The target is a DUF7739 domain-containing protein from Streptomyces.

Target sequence: MGWSISHGGTCHGYSYSGVDELVHRCSGILTRRDLDRVKKVMRPGSGDAFKVKPKQAREVGEALVLAAGYLPPEWGDMARQIGQSALRAASANEPWMWS

Starting antibody Fv, numbered sequentially along each chain: VH: QVQLVQSGAEVKKPGASVKVSCKASGYDDDSYAVSWVRQAPGQGLEWMGVILGEGSANYAQKLQGRVTMTTDTSTSTAYMELRSLRSDDTAVYYCARPLSVNNYVWGQGTTVTVSS VL: DIQMTQSPSSLSASVGDRVTITCRASEDISLSVSWYQQKPGKAPKLLIYAASISLTGVPSRFSGSGSGTDFTLTISSLQPEDFATYYCQQNRNGPTFGQGTKLEIK

Computed backbone of the complex, before any changes:
Amino acid sequence: MGWSISHGGTCHGYSYSGVDELVHRCSGILTRRDLDRVKKVMRPGSGDAFKVKPKQAREVGEALVLAAGYLPPEWGDMARQIGQSALRAASANEPWMWS
Amino acid sequence: QVQLVQSGAEVKKPGASVKVSCKASGYDDDSYAVSWVRQAPGQGLEWMGVILGEGSANYAQKLQGRVTMTTDTSTSTAYMELRSLRSDDTAVYYCARPLSVNNYVWGQGTTVTVSS
Amino acid sequence: DIQMTQSPSSLSASVGDRVTITCRASEDISLSVSWYQQKPGKAPKLLIYAASISLTGVPSRFSGSGSGTDFTLTISSLQPEDFATYYCQQNRNGPTFGQGTKLEIK
């Protein structure tokens, strides 16, 4: 059970527990403001599919990529993969998809 | 405007310890991660380690066993203690922390001189 | 430890020149590179993270590129205030800095 995170034909799958653990690990790194932005997307409160607007995707993507430098490699690689997906959507001015 | 303010210069003898503080002043979004970097006179930058908000730290392998990093989130202050000082520990010591994706700030530096 | 080999170690250029500084990682670090500027007597300043993402307020003449093991910082039109030493840093695991590139203005 997990999320399918996608933009522009690139799709990555993550378990719900993996995404939640990544958010937890970011809580010791990011500012409260950036963490709140990440939580709003990555802890949405339901498993229902949703879209993230380009501006919000940029904010989350930049935060995740910044946090990745402070995480162990396996979590840092996950943060970068998710964050780059968000940044690609933002750069294209297109929705970032969670399903 | 957030600034990181470090404790003042230190002169130490070989074998002693030094503890440098790094306090966020001004507006702060309670960022928890603090990196420490040092620079010997005329030399490049050397990463020392990082302390995260939950208290876990990762140290440069060269310094493992001699360094301890701590943080006090209630006062927005991070500490770096370096023990068993040697003359080649003479350097300027910097703290740095992210305040947002668009604001990454450094302390002013703390000069530590190790001489007999 | 992942080693970062930076080149050149020093470089002289004129205002208006295009300047390129390179870093090579000892292993694949994907995009996990930051670039710093340091002026004499000052703390370093982060310019670019994740190989190519510039911080707010960094002049557009600074750009970063690369992935894997080879990375580049480019200054497209050198200005007098760009006199400084530049460092790359890998931050995938146990961050390490390159040796630095001292940029002097002719």

Nothing here has been measured: the structures and the effects on binding are all computed predictions.

The first mutant carries proline in place of H:Tyr32 (H: and L: mark the antibody's heavy and light chains, and target residues have no prefix). The tyrosine, in CDR-H1, only grazes Gly28. The mutant's predicted grip on the target is tighter than before. Proline packs against both Gly28 and Ile29, and nearby H:Asp29 gains hydrogen bonds to the backbone of Arg32 and Arg33, although some contacts elsewhere lapse. The rigid ring probably sets the loop in a shape that suits this surface. This mutant becomes the reference, the best design so far, on which further replacements are made and judged.

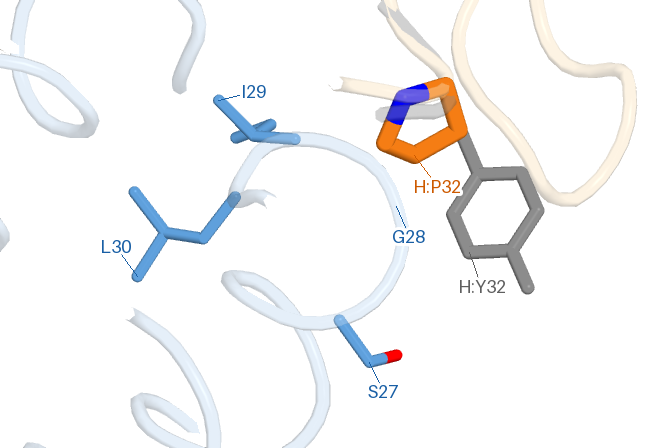
Proline in place of H:Tyr32 near Gly28 and Ile29, with the old side chain gray, the new one orange and target residues blue. In every panel, a dashed line is a polar contact in that particular model; the text counts only contacts that most of the models share.

The next mutant has leucine in place of H:Asp30, a CDR-H1 residue in marginal contact with Thr31. The computed outcome for engagement of the target is an improvement. Leucine makes no more of Thr31 than aspartate does, so the contacts do not explain the gain. The leucine joins the proline in the reference.

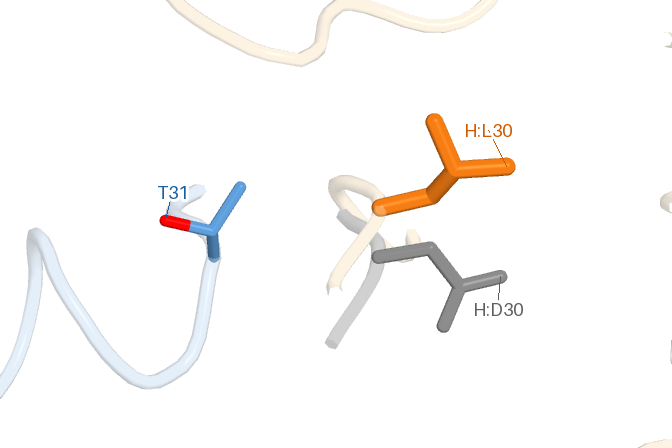
Leucine in place of H:Asp30, beside Thr31.

In CDR-L3, tyrosine is put in place of L:Arg92, which forms a salt bridge with Asp77. Introduced into this binder, the replacement is a predicted setback for binding. The tyrosine lies against Arg80 and hydrogen-bonds to it through the backbone, but the salt bridge is gone, as is some packing on Val65, Gly69 and Tyr70. A neutral ring appears to be a poor exchange for a positive charge facing a carboxylate, and the arginine stays.

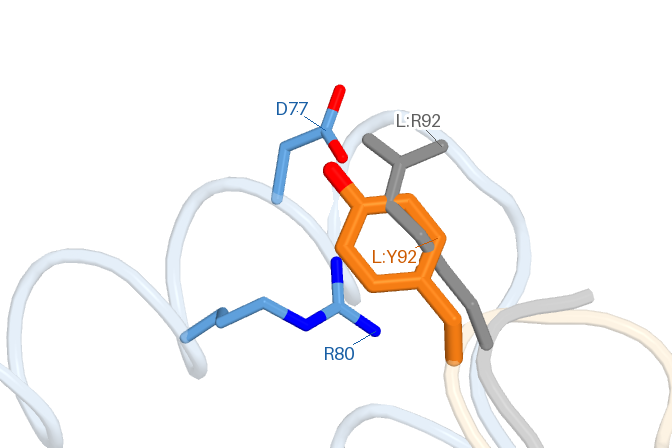
Tyrosine in place of L:Arg92 near Asp77 and Arg80, with the old binder laid onto the new pose.

Another mutant has asparagine in place of H:Ala33, whose methyl group projects from CDR-H1 onto Tyr70. In terms of binding the target, the replacement is expected to make the binder far inferior to the reference. The complex cannot be modelled with confidence, so there are no new contacts to interpret. Plausibly the space beside the aromatic ring admits a small nonpolar group but not a larger amide that needs hydrogen-bonding partners.

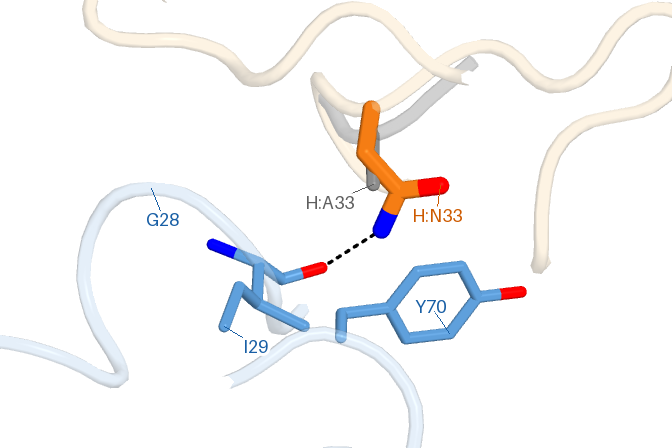
Asparagine in place of H:Ala33, with Gly28, Ile29 and Tyr70.

In CDR-H3, tryptophan is tried in place of H:Tyr104, which in the reference brushes Leu66 and Tyr70. When binding is computed, the replacement hurts it. The indole does settle against Leu66, but L:Asn91 comes away from Gly69. The larger ring may win its local contact at the cost of shifting the light chain on the target.

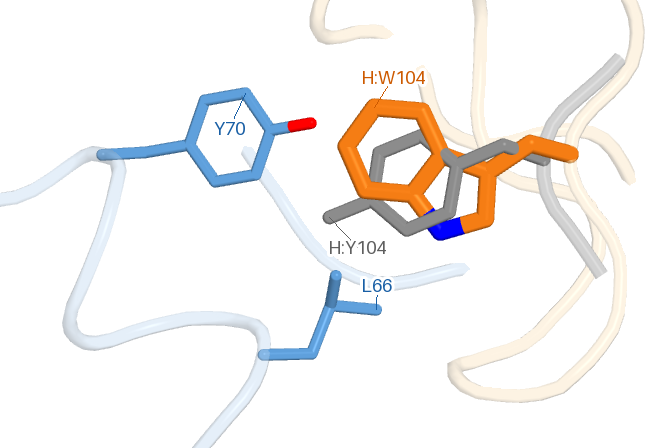
Tryptophan in place of H:Tyr104, with Leu66 and Tyr70.

Asparagine in place of H:Ser31 alters a CDR-H1 residue that hydrogen-bonds to the backbone of Ile29. This mutant's modelled grip is far looser than that of the reference. Asparagine keeps the hydrogen bond and adds packing on Leu30, while H:Asp29 loses its packing on Thr31 and H:Leu52 its packing on Ile29. A longer side chain reaching for the same stretch of backbone probably pushes its neighbors out of register.

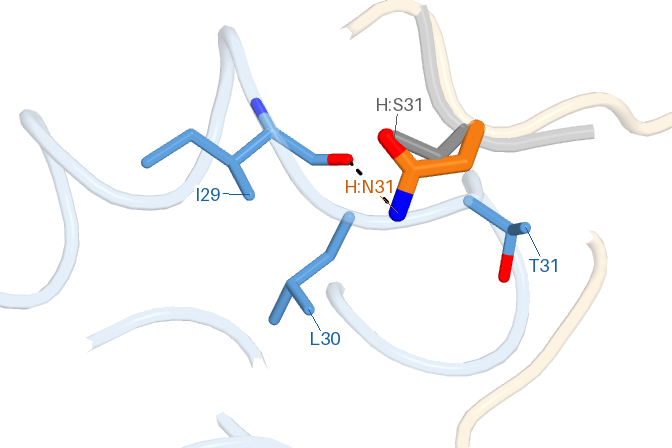
Asparagine in place of H:Ser31, with Ile29, Leu30 and Thr31.

At the end of CDR-H1, leucine goes in place of H:Ser35, which lies just within reach of Tyr70. The predicted outcome for engagement of the target is a large loss. Leucine finds no lasting contact with the target, and the packing of H:Ala33 on Tyr70 and of L:Asn91 on Gly69 disappears. This position usually lies close to where the two variable domains meet, so extra bulk may distort the floor of the binding site.

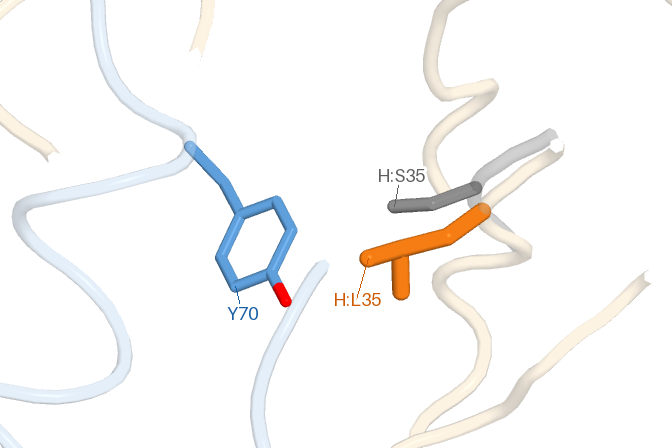
Leucine in place of H:Ser35, shown with Tyr70.

A double mutant has arginine in place of H:Leu30, which skims Thr31, and glycine in place of L:Arg92, the salt-bridge partner of Asp77. Introduced together, they are a severe setback for predicted binding. No reliable bound arrangement emerges. Glycine cannot pair with Asp77 and may slacken CDR-L3, while the new arginine might be repelled by the target's Arg32 and Arg33, but the effects cannot be separated. Neither replacement is kept.

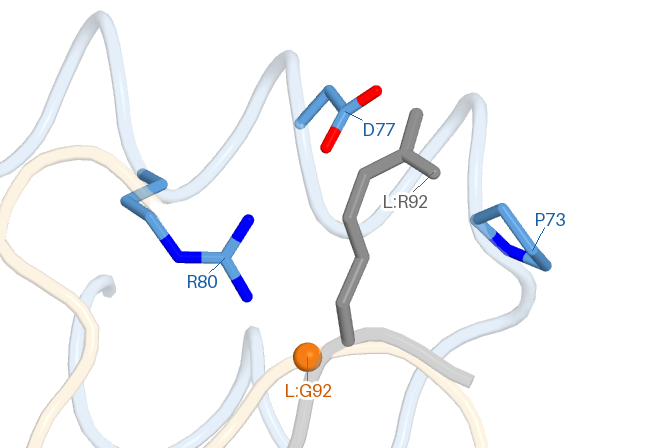
Glycine in place of L:Arg92, with Pro73, Asp77 and Arg80.

Leucine is next put in place of L:Asn91, the CDR-L3 residue that rests on Gly69. For binding the target, the replacement is predicted to leave the binder inferior to the reference. Leucine makes only glancing contact with Ala68, Gly69 and Arg80. In addition, L:Tyr49 loses its packing on Val65, and L:Arg92 comes near the like charge of Arg80. Glycine leaves the backbone of a helix exposed, and a flat, polar amide may fit there better than a branched hydrocarbon.

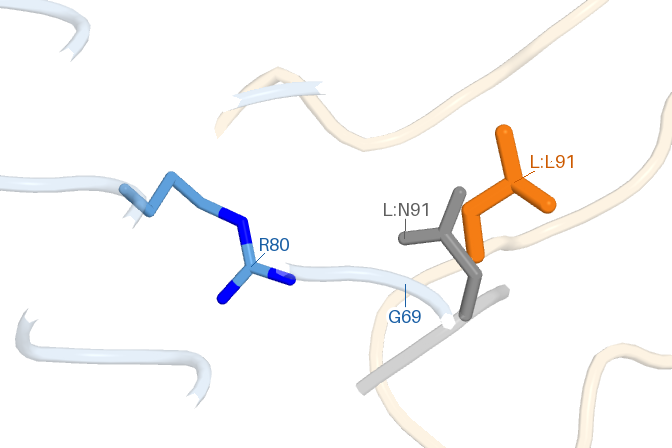
Leucine in place of L:Asn91, with Gly69 and Arg80.

The following mutant combines glutamine in place of H:Ser35, at the fringe of Tyr70, with phenylalanine in place of H:Leu52, which packs from CDR-H2 against Ile29 and Tyr70. Binding is computed for the pair, which hurts it badly. Yet glutamine both packs on Tyr70 and hydrogen-bonds to it, and phenylalanine retains the leucine's partners. Apart from L:Arg92 approaching Arg80, the contacts offer little explanation. Crowding around Tyr70 is possible and would agree with the result for leucine at H:35, though neither replacement can be blamed alone.

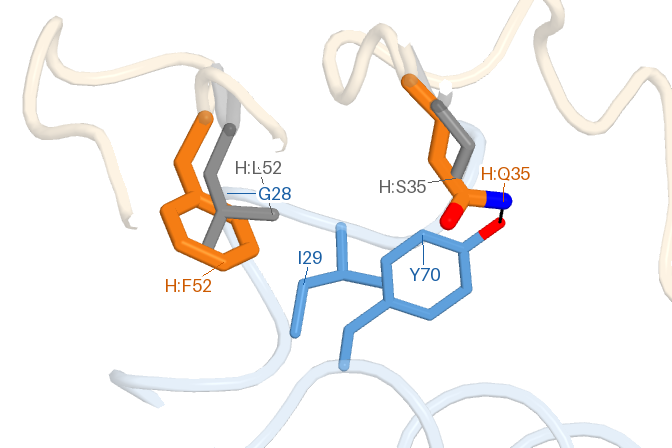
Phenylalanine in place of H:Leu52 and glutamine in place of H:Ser35, with Gly28, Ile29 and Tyr70.

Lysine in place of H:Asn102, in CDR-H3, comes together with serine in place of L:Leu31, in CDR-L1. The old residues scarcely reach Glu62 and Gln84, respectively. The mutant is predicted to grip the target more tightly than the reference does. Lysine forms a salt bridge with Glu62, serine hydrogen-bonds to Gln84, and L:Ala50 gains packing on Val65, although L:Arg92 again lies close to Arg80. Each replacement gives a polar target residue a complementary partner, which probably accounts for the gain, but their shares are unknown. Both are carried into the reference.

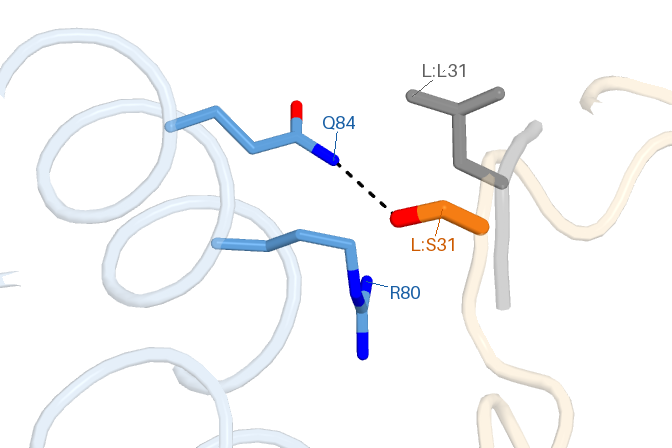
Serine in place of L:Leu31, with Arg80 and Gln84.

Within CDR-H1, glycine in place of H:Asp29 is paired with tryptophan in place of H:Ser35. The aspartate packs on Thr31 and Arg32 and hydrogen-bonds to the backbone of Arg32 and Arg33, while the serine lightly touches Tyr70. The modelled outcome for engagement is a heavy loss. Glycine retains only a faint contact with Thr31, and tryptophan packs on Tyr70. Elsewhere CDR-H3 gains packing on Leu66, L:Asn91 trades Gly69 for a backbone hydrogen bond to Arg80, and L:Ser31 lets go of Gln84. Such widespread shifts again suggest too much bulk at H:35, though a more flexible loop could also contribute.

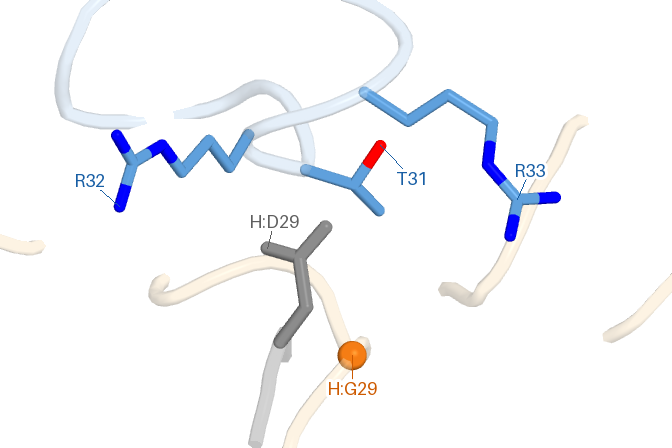
Glycine in place of H:Asp29, with Thr31, Arg32 and Arg33.

Tyrosine in place of L:Asn91 revisits the CDR-L3 position that lies against Gly69. In this binder, the replacement is a setback for computed binding. Tyrosine still covers Gly69, but the hydrogen bonds from the H:Val101 backbone to Asp34 and from L:Ser31 to Gln84 are lost, along with the packing of L:Ala50 on Val65. As with leucine, the likely trouble is a side chain whose shape keeps the antibody from seating closely on this helix.

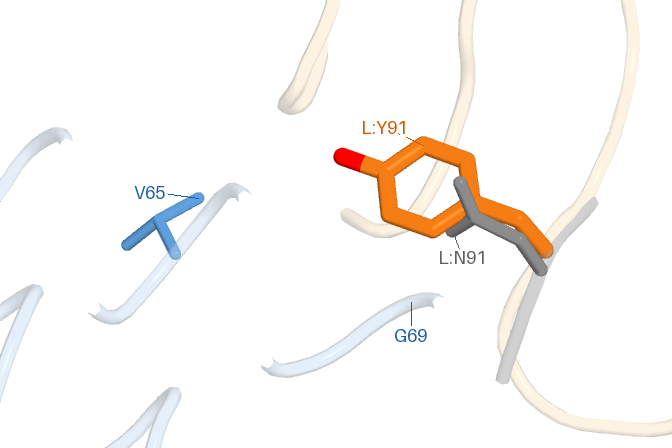
Tyrosine in place of L:Asn91, with Val65 and Gly69.

In CDR-H2, serine goes in place of H:Gly53, whose backbone hydrogen-bonds to the backbone of Gly28. In terms of binding, the mutant is expected to be on par with the reference. The hydrogen bond survives, and serine adds packing on Gly28 to no evident benefit. A main-chain interaction can presumably tolerate a small side chain. The reference keeps its glycine.

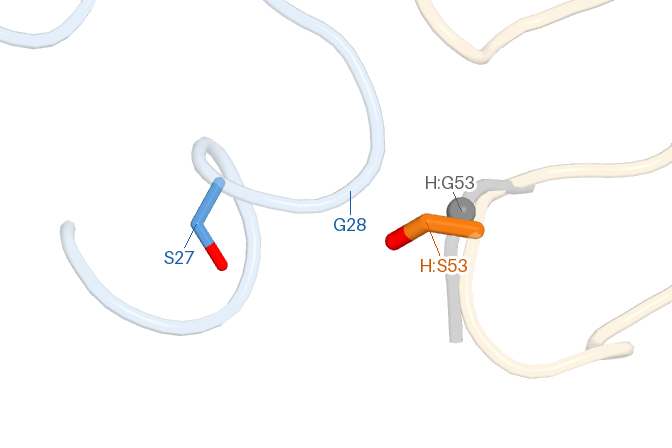
Serine in place of H:Gly53, with Ser27 and Gly28.

Alanine in place of H:Asp29 changes, this time alone, the CDR-H1 residue that lies on Thr31 and Arg32 and bonds to the backbone of Arg32 and Arg33. Evaluated by prediction, it neither helps nor hurts binding. Alanine merely brushes Thr31, and the backbone hydrogen bond from H:Val101 to Asp34 is also lost. The aspartate's bonds seem to bring little net gain, perhaps because water satisfies the same groups nearly as well. This points toward tryptophan as the greater problem in the earlier pair, although alanine is not equivalent to glycine. The aspartate is retained.

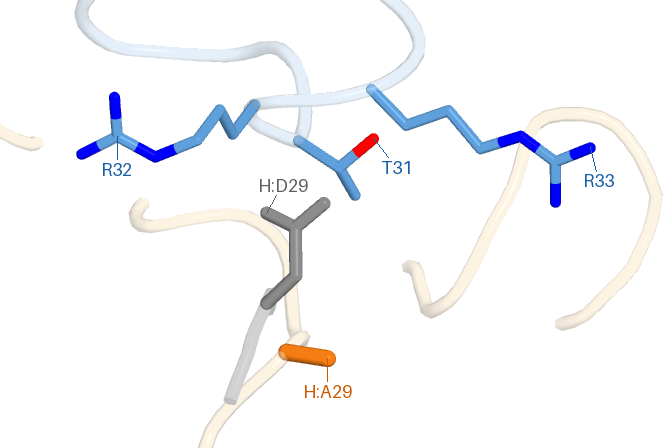
Alanine in place of H:Asp29, with Thr31, Arg32 and Arg33.

Another mutant has aspartate in place of both H:Leu52, which contacts Ile29 and Tyr70, and L:Asn91, which contacts Gly69. Its predicted grip is looser than that of the reference. L:Asp91 stays on Gly69 and gains a salt bridge with Arg80, whereas H:Asp52 gives up the leucine's packing and only grazes Gly28. The lost hydrophobic contact may outweigh the new charge pair, but neither replacement is tested alone, and neither is kept.

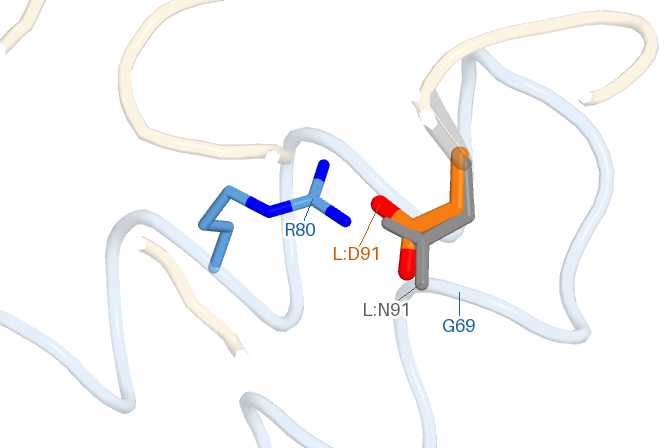
Aspartate in place of L:Asn91, with Gly69 and Arg80.

The best design overall therefore has proline in place of H:Tyr32, leucine in place of H:Asp30, lysine in place of H:Asn102 and serine in place of L:Leu31. It is predicted to bind far better than the starting antibody, and its interface is modelled with confidence.

Final sequence: VH: QVQLVQSGAEVKKPGASVKVSCKASGYDDLSPAVSWVRQAPGQGLEWMGVILGEGSANYAQKLQGRVTMTTDTSTSTAYMELRSLRSDDTAVYYCARPLSVKNYVWGQGTTVTVSS VL: DIQMTQSPSSLSASVGDRVTITCRASEDISSSVSWYQQKPGKAPKLLIYAASISLTGVPSRFSGSGSGTDFTLTISSLQPEDFATYYCQQNRNGPTFGQGTKLEIK

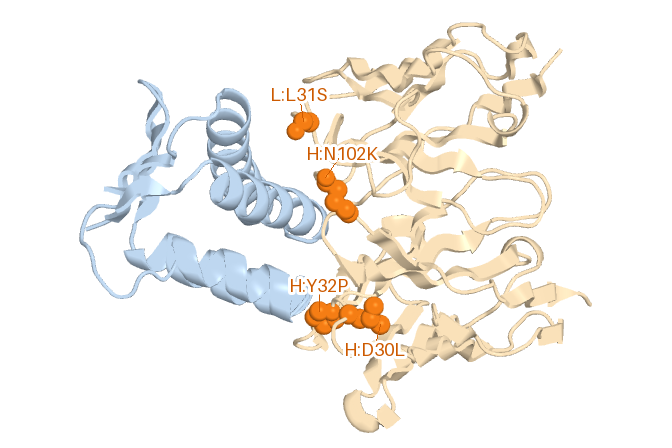
The whole final complex, with the target pale blue, the binder pale orange and the side chains that differ from the start as orange spheres.

The predictions favor a binder that surrounds Tyr70 and Ile29 with compact nonpolar side chains. H:Ala33, H:Val50, H:Leu52 and H:Pro98 pack on Tyr70, to which H:Tyr104 hydrogen-bonds, while H:Pro32 and H:Leu52 cover Ile29. The adjoining target backbone is met by small residues, H:Ser31 and H:Gly53, and H:Val101 rests on Glu62 and Ala63 while its backbone bonds to Asp34. Leucine is preferred to aspartate at H:30, for reasons the contacts do not reveal.

Around this center they favor matched polar partners: arginine at L:92 for Asp77, serine at L:32 for Arg80 and, judged as a pair, lysine at H:102 for Glu62 and serine at L:31 for Gln84. Asparagine at L:91 suits the close approach to Gly69, with L:Tyr49 and L:Ala50 packing on Val65 of the same helix. Alanine at H:29 and serine at H:53 are tolerated without gain.

They disfavor asparagine at H:31 or H:33, tryptophan at H:104, leucine or tyrosine at L:91, and loss of the arginine at L:92. Every mutant that enlarges H:Ser35 fares much worse, and those that replace H:Leu52 also fall behind, though always alongside a second change. Against this target, an added contact is seldom predicted to pay if making it unseats the neighboring residues.